# Mutations in a minibinder against KdpE

The target was KdpE, the KDP operon response regulator of the OmpR family.

Target sequence: MKVLMIEDDAQIVDSVAWAFRMRWPDVEFTSTDSGERGASLAKETRPDLVILDLGLPDIPGFEVLKNIRQFSTMPIIILTARKDEFDIVKALEAGADDYLVKPFRQMELLSRIKALLRRSASPAPESTMSVGELKLSPATGVLHYQNKEIPLTRTEEIIVSKLMQSAGGVVTYTALAEALWNDYYPDCVAALRVYIRQLRQKIEADVDNPKVILNKHGVGYMLANSARPTE

Starting binder sequence: SLRERAFEAFLRAVRRQAELEGDEEAAERFRETLEKIAEAFPDEEVFELMVDIMDGDKYAGSDAPEVQEAKRLLREYLAELRRRR

Modelled complex:
């Protein structure tokens, strides 16, 4: 497992590196204090995970995130000193898979990392999931819809997979939160709304008038065109 | 104390595993690192990490008495810490 941490606070880097090396002794942990160098390293080395601080000294961390998303859907977790809902929404809209507000506990970070990486620890199934016009390739994380290949982030893939597993039934906010974080916490509905909007931007012809991913108000989300297995 | 027993039980389980892997010196490096972390971070965070390690692939299915004792004592002490909060 290769981890790239883009963070200019050496004490934070050291504490995270110790926790990762104790938890995963074989991890290749690399860090940089520069956003420009970090974006280059992400492209050149293709880590399994990026930990990205938004408050970098050379360029805004949001620019690093956008740069990485131009070429990859690799898991990215954001570290931020900003606690307000607007900054969280902005990070998720820019393509982050998760976020954590400083100061944070080591196990909070590791728990979110384990959730993001859980897919890669499972054997890849031989068959593609299909529901209606949606085909999800679990080995690659690519969604096929209407002759388009839509690459998904780790978070987006988990959500789509959960929706497809329910075959057009309603997936509750709690069920989605459990799938993403192994837990449910007070702001999960707001975060889920942002993730769903990002998915709709990739899938829907009109994000404001969705035909594929539908709300079930106060309950959760569902796929519009469920296909039932004949058997 | 329960803290001391849980801490030492964990290190015994790590030493047992390091011996099985043929790297007995790794256990001492691990102890030194853990002791530094325990001085730098609150006990709840340190013992949460230790529980997570015991629930990882190397230890989760182990029947070794050292591992089973570590799992029990760590969870007991962590539960005590959380009651104080």
């Amino acid at each position: 497992m290769k981890v790239l941490m883009i963070e200019d606070d050496a004490q934070i880097v050291d504490s995270v590196a110790w926790a990762f090396r104790m938890r995963w002794p074989d991890v290749e942990f690399t860090s940089t204090d520069s956003g420009e160098r970090g974006a280059s390293l992400a492209k050149e080395t293709r880590p399994d995970l990026v930990i990205l601080d938004l408050g970098l000294p050379d360029i805004p961390g949001f620019e690093v995130l956008k740069n990485i998303r131009q070429f990859s859907t690799m898991p990215i977790i954001i570290l931020t000193a900003r606690k307000d809902e607007f900054d969280i929404v902005k990070a998720l809209e820019a393509g982050a898979d998760d976020y954590l507000v400083k100061p944070f506990r080591q196990m909070e970070l590791l728990s979110r990392i384990k959730a993001l990486l859980r897919r890669s620890a499972s054997p890849a199934p031989e068959s593609t999931m299909s529901v209606g016009e949606l085909k999800l390739s679990p080995a690659t994380g690519v969604l096929h819809y209407q002759n388009k290949e839509i690459p998904l982030t780790r978070t987006e893939e988990i959500i789509v997979s959960k929706l497809m597993q329910s075959a057009g039934g309603v997936v509750t906010y709690t069920a989605l939160a459990e799938a993403l974080w192994n837990d449910y916490y007070p702001d999960c509905v707001a975060a889920l709304r942002v993730y769903i909007r990002q998915l709709r931007q990739k899938i829907e012809a009109d994000v404001d008038n969705p035909k594929v991913i539908l709300n079930k108000h106060g309950v959760g989300y569902m796929l519009a065109n469920s296909a039932r297995p004949t058997e | 104390s329960l803290r001391e027993r849980a801490f030492e039980a964990f290190l015994r389980a790590v030493r047992r595993q390091a011996e099985l892997e043929g790297d007995e010196e790794a256990a001492e490096r691990f102890r030194e690192t853990l002791e530094k972390i325990a001085e730098a971070f609150p006990d709840e965070e340190v013992f949460e990490l230790m529980v997570d390690i015991m629930d990882g692939d190397k230890y989760a299915g182990s029947d070794a008495p050292e591992v089973q004792e570590a799992k029990r004592l760590l969870r007991e002490y962590l539960a005590e810490l959380r009651r104080r909060r």

Nothing here was measured experimentally; structures and binding outcomes alike were computational predictions.

## Candidate 1: I37V

After I37V, predicted affinity rose relative to the starting design. Binder I37, on helix 2, lay against target W18 and M22, and valine kept both partners with one carbon fewer. The smaller branched side chain may have fitted them more comfortably, although the contacts did not explain the gain: elsewhere, binder E45 and D52 lost packing against target R105 and R23, respectively. This candidate became the working design.

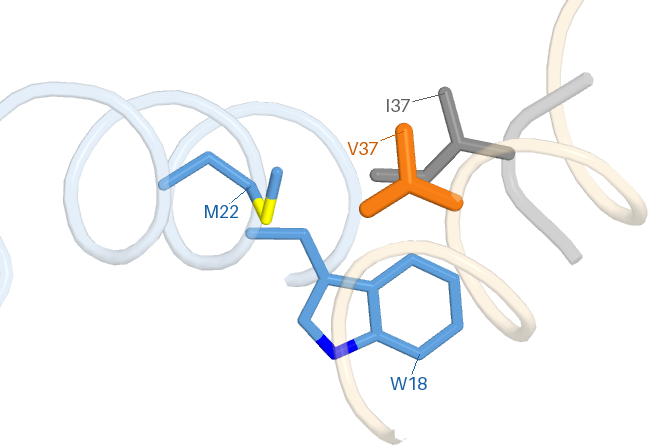
I37V beside target W18 and M22, with the old side chain in gray, the new one in orange and target residues in blue. Only one of the repeated predictions is pictured each time, with dashes for its possible hydrogen bonds; the text follows the consensus of the predictions, so the two can differ.

## Candidate 2: E45Q and E48Q

With E45Q and E48Q, predicted binding was severely impaired. On binder helix 3, E48 had formed a salt bridge with target R105 and rested against M107, while E45 only grazed target R105 and Q106. The mutant could not be placed reliably on the target. Glutamine is about the size of glutamate but neutral, so lost attraction to the arginine was a likely cause. Neither mutation was kept.

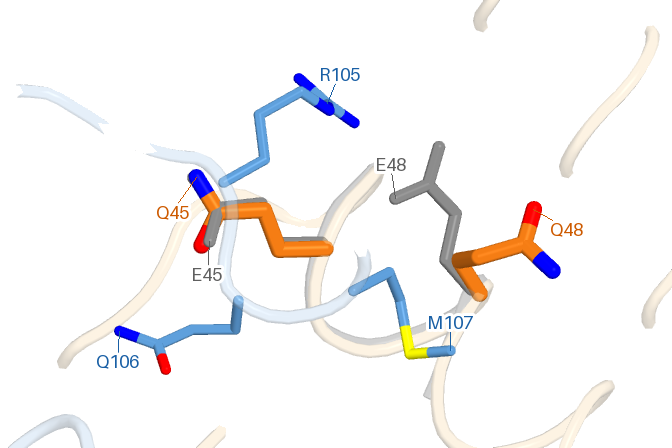
E45Q and E48Q laid onto the earlier design's pose, near target R105, Q106 and M107.

## Candidate 3: E45N and E48Q

As for E45N with E48Q, the binder was predicted to bind far worse than the working design. The same two charges near target R105 disappeared, this time with a shorter amide at binder position 45, and again no dependable complex emerged. Both pairs removed the salt bridge made by binder E48, but neither separated that loss from the change at position 45. Both glutamates stayed.

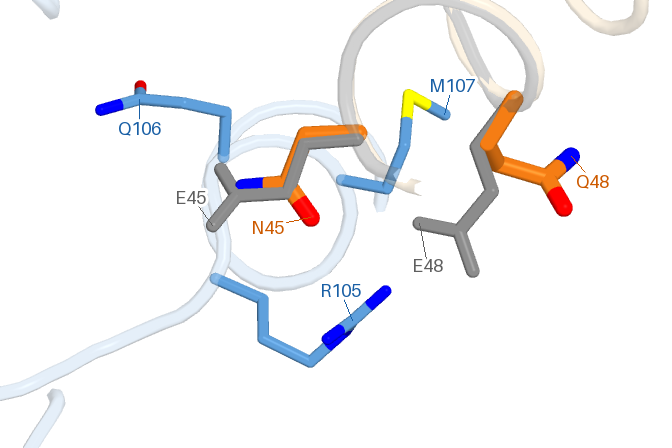
E45N and E48Q overlaid on the earlier pose, with target R105, Q106 and M107.

## Candidate 4: L49K

The binder carrying L49K was predicted to hold the target much more loosely. Binder L49, on helix 3, had touched target M22 and M107, whereas the lysine variant had no well-defined placement. Burying a charge between methionines means giving up its favorable contacts with water, which probably contributed. Leucine was retained.

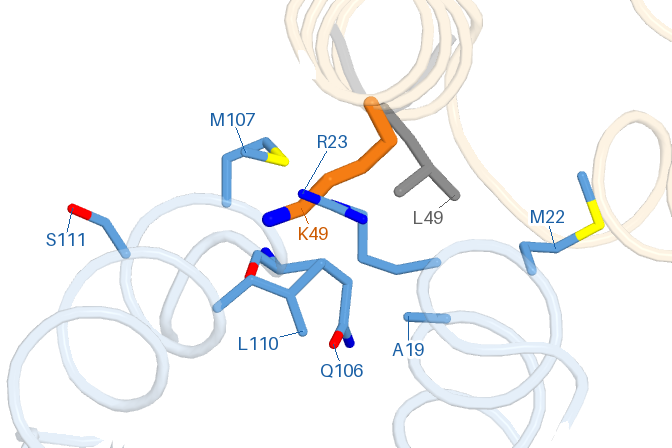
L49K laid onto the earlier pose among target A19, M22, R23, Q106, M107, L110 and S111.

## Candidate 5: L49Q

Computed affinity fell sharply after L49Q. The leucine's contacts with target M22 and M107 gave way to an uncertain arrangement, and the mutation was dropped. Because glutamine is neutral, charge alone could not account for both results at binder position 49. The simpler inference was that this spot needed a nonpolar side chain.

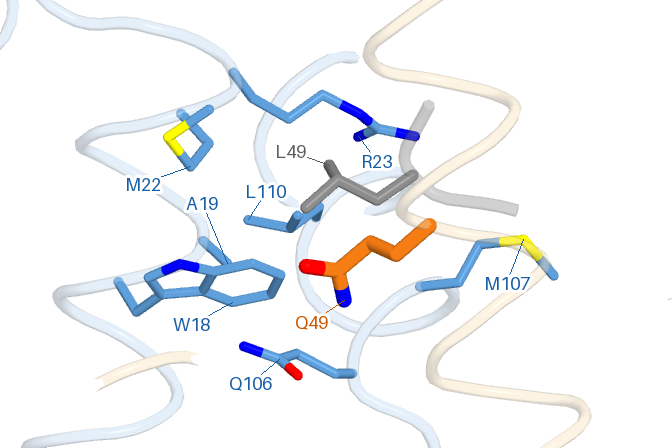
L49Q with target W18, A19, M22, R23, Q106, M107 and L110.

## Candidate 6: L34M

Under L34M, modelled binding was greatly impaired. Binder L34, on helix 2, had leaned on target M22; with methionine, the complex was too uncertain to assign contacts. Both residues are hydrophobic, so shape may have mattered: leucine is branched and compact, while methionine is longer and more flexible. The working design kept L34.

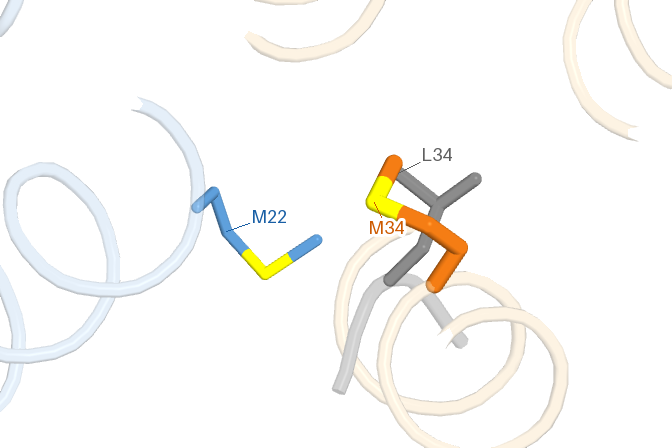
L34M next to target M22.

## Candidate 7: E48D and D52E

With E48D and D52E, the binder ended up binding far worse in the prediction. Binder E48 had paired with target R105, and binder D52 with target R23 and K114, while both touched target M107. The swap preserved charge but shortened one side chain and lengthened the other, leaving no credible pose. Salt bridges depend on reach, and either change could have disturbed it. The pair was discarded.

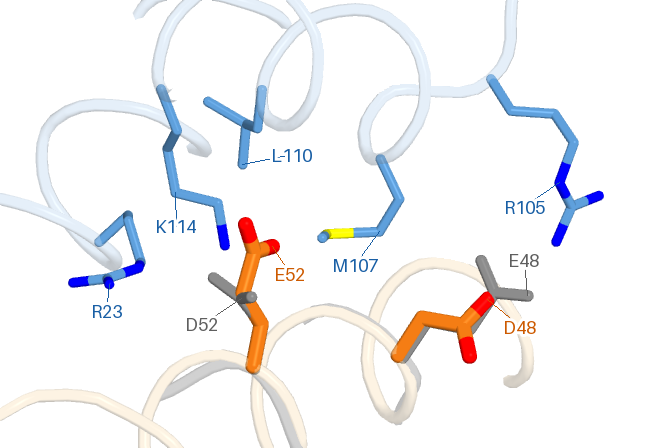
E48D and D52E overlaid on the earlier pose, with target R23, R105, M107, L110 and K114.

## Candidate 8: A40L

The A40L binder was predicted to grip the target much more tightly. Binder A40, on helix 2, had made no consistent contact, but leucine reached target W18. Covering more of that broad aromatic ring plausibly drove the gain. Binder F10, T33 and E45 also picked up contacts with target M22, R21 and R105, respectively. A40L joined I37V in the working design.

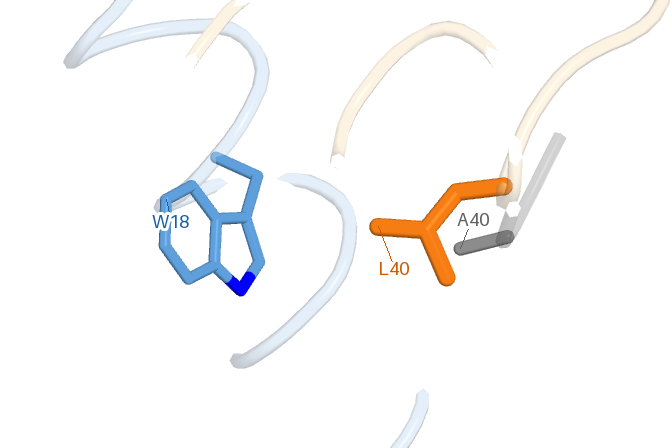
A40L beside target W18.

## Candidate 9: K36N and E45R

Following K36N and E45R, expected affinity dropped steeply. Binder K36, on helix 2, had lain against target W18, while binder E45 touched target R105 and hydrogen-bonded to the backbone of Q106. The mutant's position could not be established. The new arginine may have repelled target R105, and asparagine may have been too short to cover the tryptophan, but the effects were inseparable. Neither mutation was carried forward.

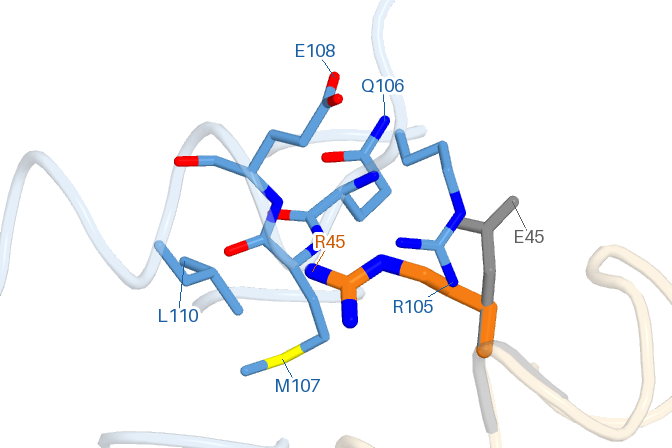
E45R laid onto the earlier pose, near target R105, Q106, M107, E108 and L110.

## Candidate 10: I53Q

Predicted binding was essentially preserved under I53Q. Binder I53, on helix 3, had rested against target M22 and R23. Glutamine still touched the arginine and made a hydrogen bond to the methionine's backbone, while binder E48 and M50 gained contacts with target M107 and M22, respectively. These additions may have offset the lost hydrophobic packing. With no clear advantage, the mutation was set aside.

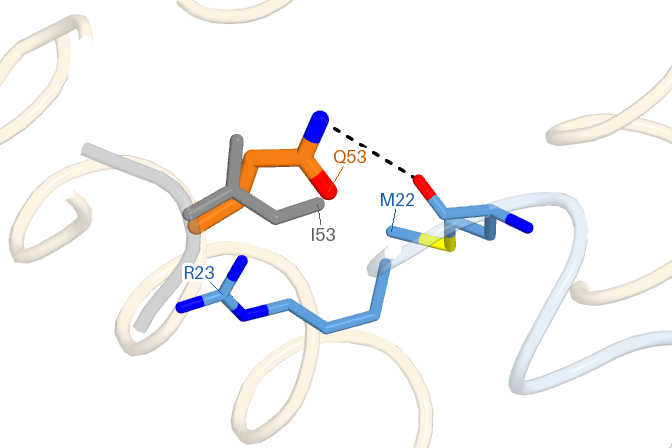
I53Q beside target M22 and R23.

## Candidate 11: F30A and I53V

As for F30A with I53V, the binder was predicted to bind better. Binder F30, on helix 2, had touched target M22 and P25, and alanine gave up both. Valine at position 53 kept the contacts with target M22 and R23. Meanwhile, binder E44 gained a salt bridge to target R105, and binder M50 reached target M22. Trimming bulk may have let the helices settle more favorably, though neither mutation could be credited alone. Both entered the working design.

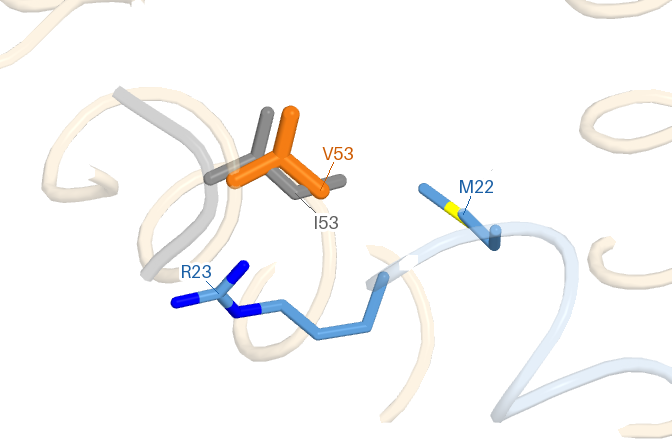
I53V with target M22 and R23.

## Candidate 12: V37A

With V37A, the binder's predicted hold became far looser. Valine had contacted target W18 and M22, but alanine only brushed M22. Binder M50 and V53 also lost that methionine, and binder E44 lost its bridge to target R105. A new salt bridge from binder K58 to target D26 evidently did not compensate. Position 37 thus seemed to have a preferred size, between alanine and isoleucine, and valine stayed.

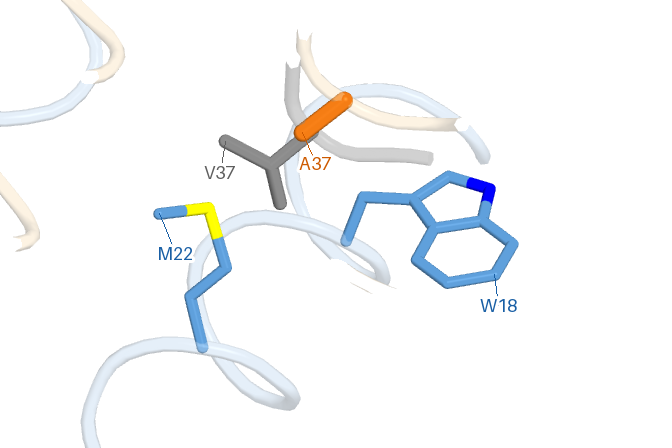
V37A beside target W18 and M22.

## Candidate 13: Q17R and K36R

Computed affinity held about level after Q17R and K36R. Binder position 17, on helix 1, made no lasting target contact as either residue. Arginine at position 36 kept the lysine's contact with target W18 and added a salt bridge to target D14, but binder E44 lost its bridge to target R105. Those changes may have cancelled, and exposed salt bridges often add little anyway. The working design was unchanged.

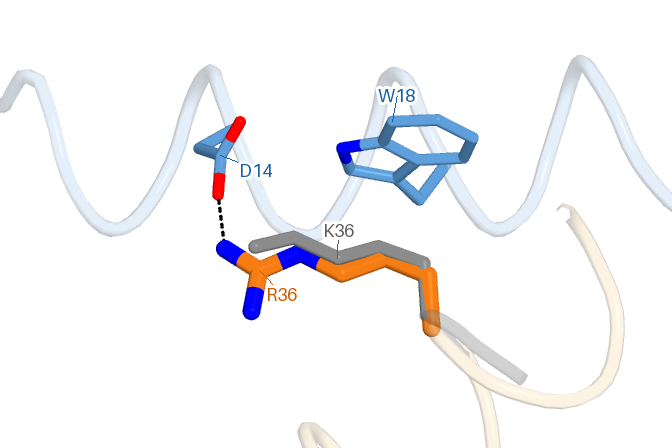
K36R with target D14 and W18.

## Candidate 14: F41L

The F41L binder was predicted to bind more tightly. Binder F41, in the loop between helices 2 and 3, had touched target S15 and Q106; leucine kept only Q106. Binder L40 now reached target D14 and binder L49 reached target A19, although binder D52 lost its packing against target R23. Removing the rigid ring possibly let neighboring side chains approach more closely. F41L was carried forward.

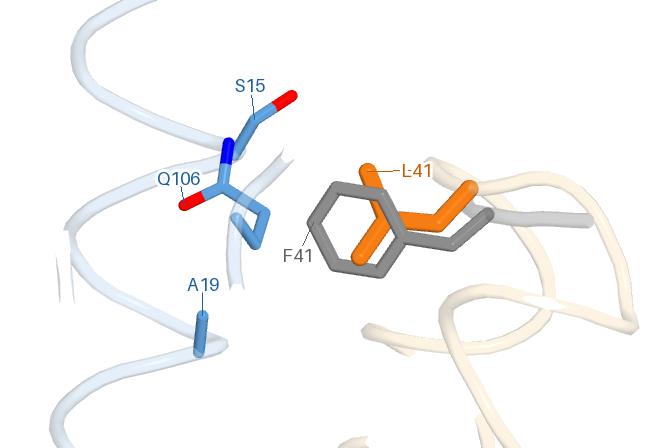
F41L near target S15, A19 and Q106.

## Candidate 15: K36F

Under K36F, predicted binding was badly impaired. Binder K36 had lain along target W18, and the phenylalanine variant yielded no trustworthy complex. Lysine and arginine, both accommodated here, offer a flexible chain with a positive tip that suits nearby target D14. A rigid, uncharged ring offers neither feature, which may explain the loss despite an aromatic neighbor. Lysine remained.

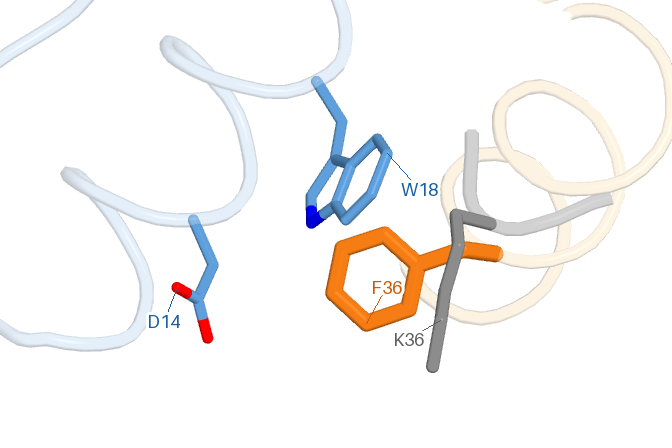
K36F overlaid on the earlier pose, beside target D14 and W18.

## Candidate 16: V53W

With V53W, the binder came out binding far worse in the model. Binder V53 had fitted against target M22 and R23, but the tryptophan variant could not be positioned with confidence. Since isoleucine, glutamine and valine had all been accommodated, excess bulk was the likeliest reason. The mutation was rejected.

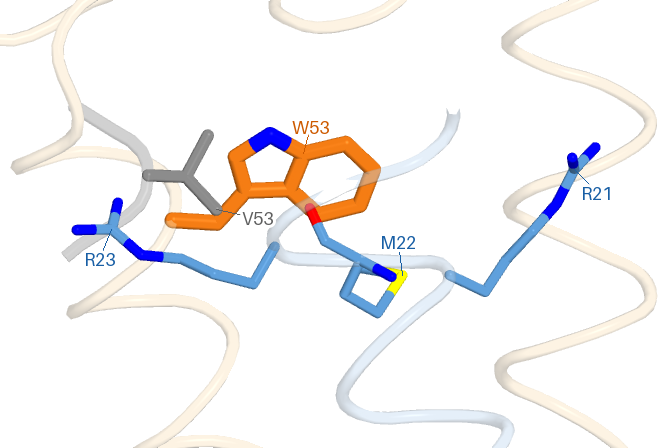
V53W near target R21, M22 and R23.

## Candidate 17: E45H and V53A

Carrying E45H and V53A, the binder was expected to bind much more loosely. Histidine still touched target R105 but lost the glutamate's hydrogen bond to the Q106 backbone. Alanine lost target M22 and scarcely reached R23. Binder F10, E44 and L49 parted from target M22, R105 and L110, respectively, and binder R82 came near the like charge of target R105. These costs apparently outweighed added packing by binder E48 and D52, though neither mutation was tested alone. Both were dropped.

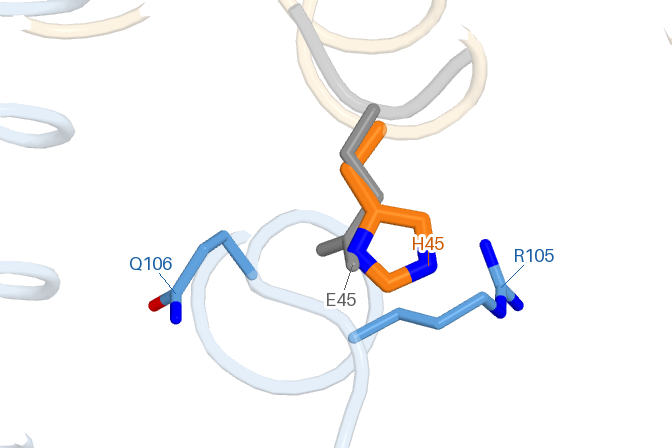
E45H beside target R105 and Q106.

## The final design

Candidate 14 was the best overall, combining F30A, I37V, A40L, F41L and I53V. Its predicted binding was far better than that of the starting design.

Final sequence: SLRERAFEAFLRAVRRQAELEGDEEAAERARETLEKVAELLPDEEVFELMVDVMDGDKYAGSDAPEVQEAKRLLREYLAELRRRR

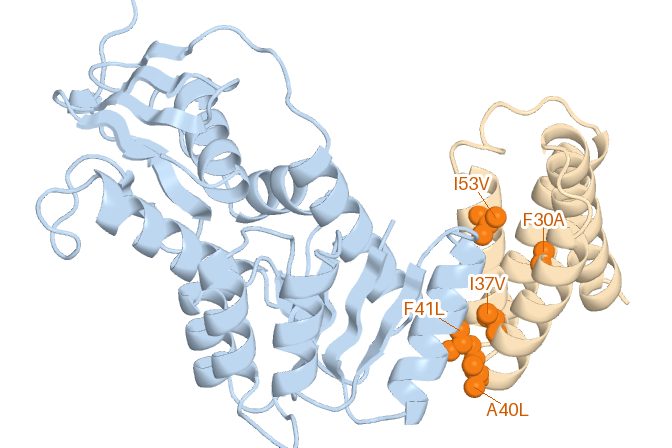
The whole final complex, with the target in pale blue, the binder in pale orange and side chains that differ from the start as orange spheres.

## What this target wants from a binder

The predictions favored closely fitted nonpolar side chains around target W18 and M22. Binder L34, V37, L40 and L49 carried this patch, supported by F10, T33, M50 and V53. Leucine was preferred to alanine at binder position 40 and to phenylalanine at 41. Position 36 suited a long, flexible, positive residue, and position 53 a moderately sized one, with valine favored there alongside alanine at 30.

Beside this patch, the predictions favored acidic residues on helix 3. Binder E44 and E48 paired with target R105, binder D52 paired with target R23 and K114, and binder E45 hydrogen-bonded to the backbone of target Q106.

Single changes to avoid were lysine or glutamine at 49, methionine at 34, alanine at 37, phenylalanine at 36 and tryptophan at 53. On the evidence of paired mutations, the predictions also disfavored neutralizing, reversing or resizing the acids among binder E45, E48 and D52.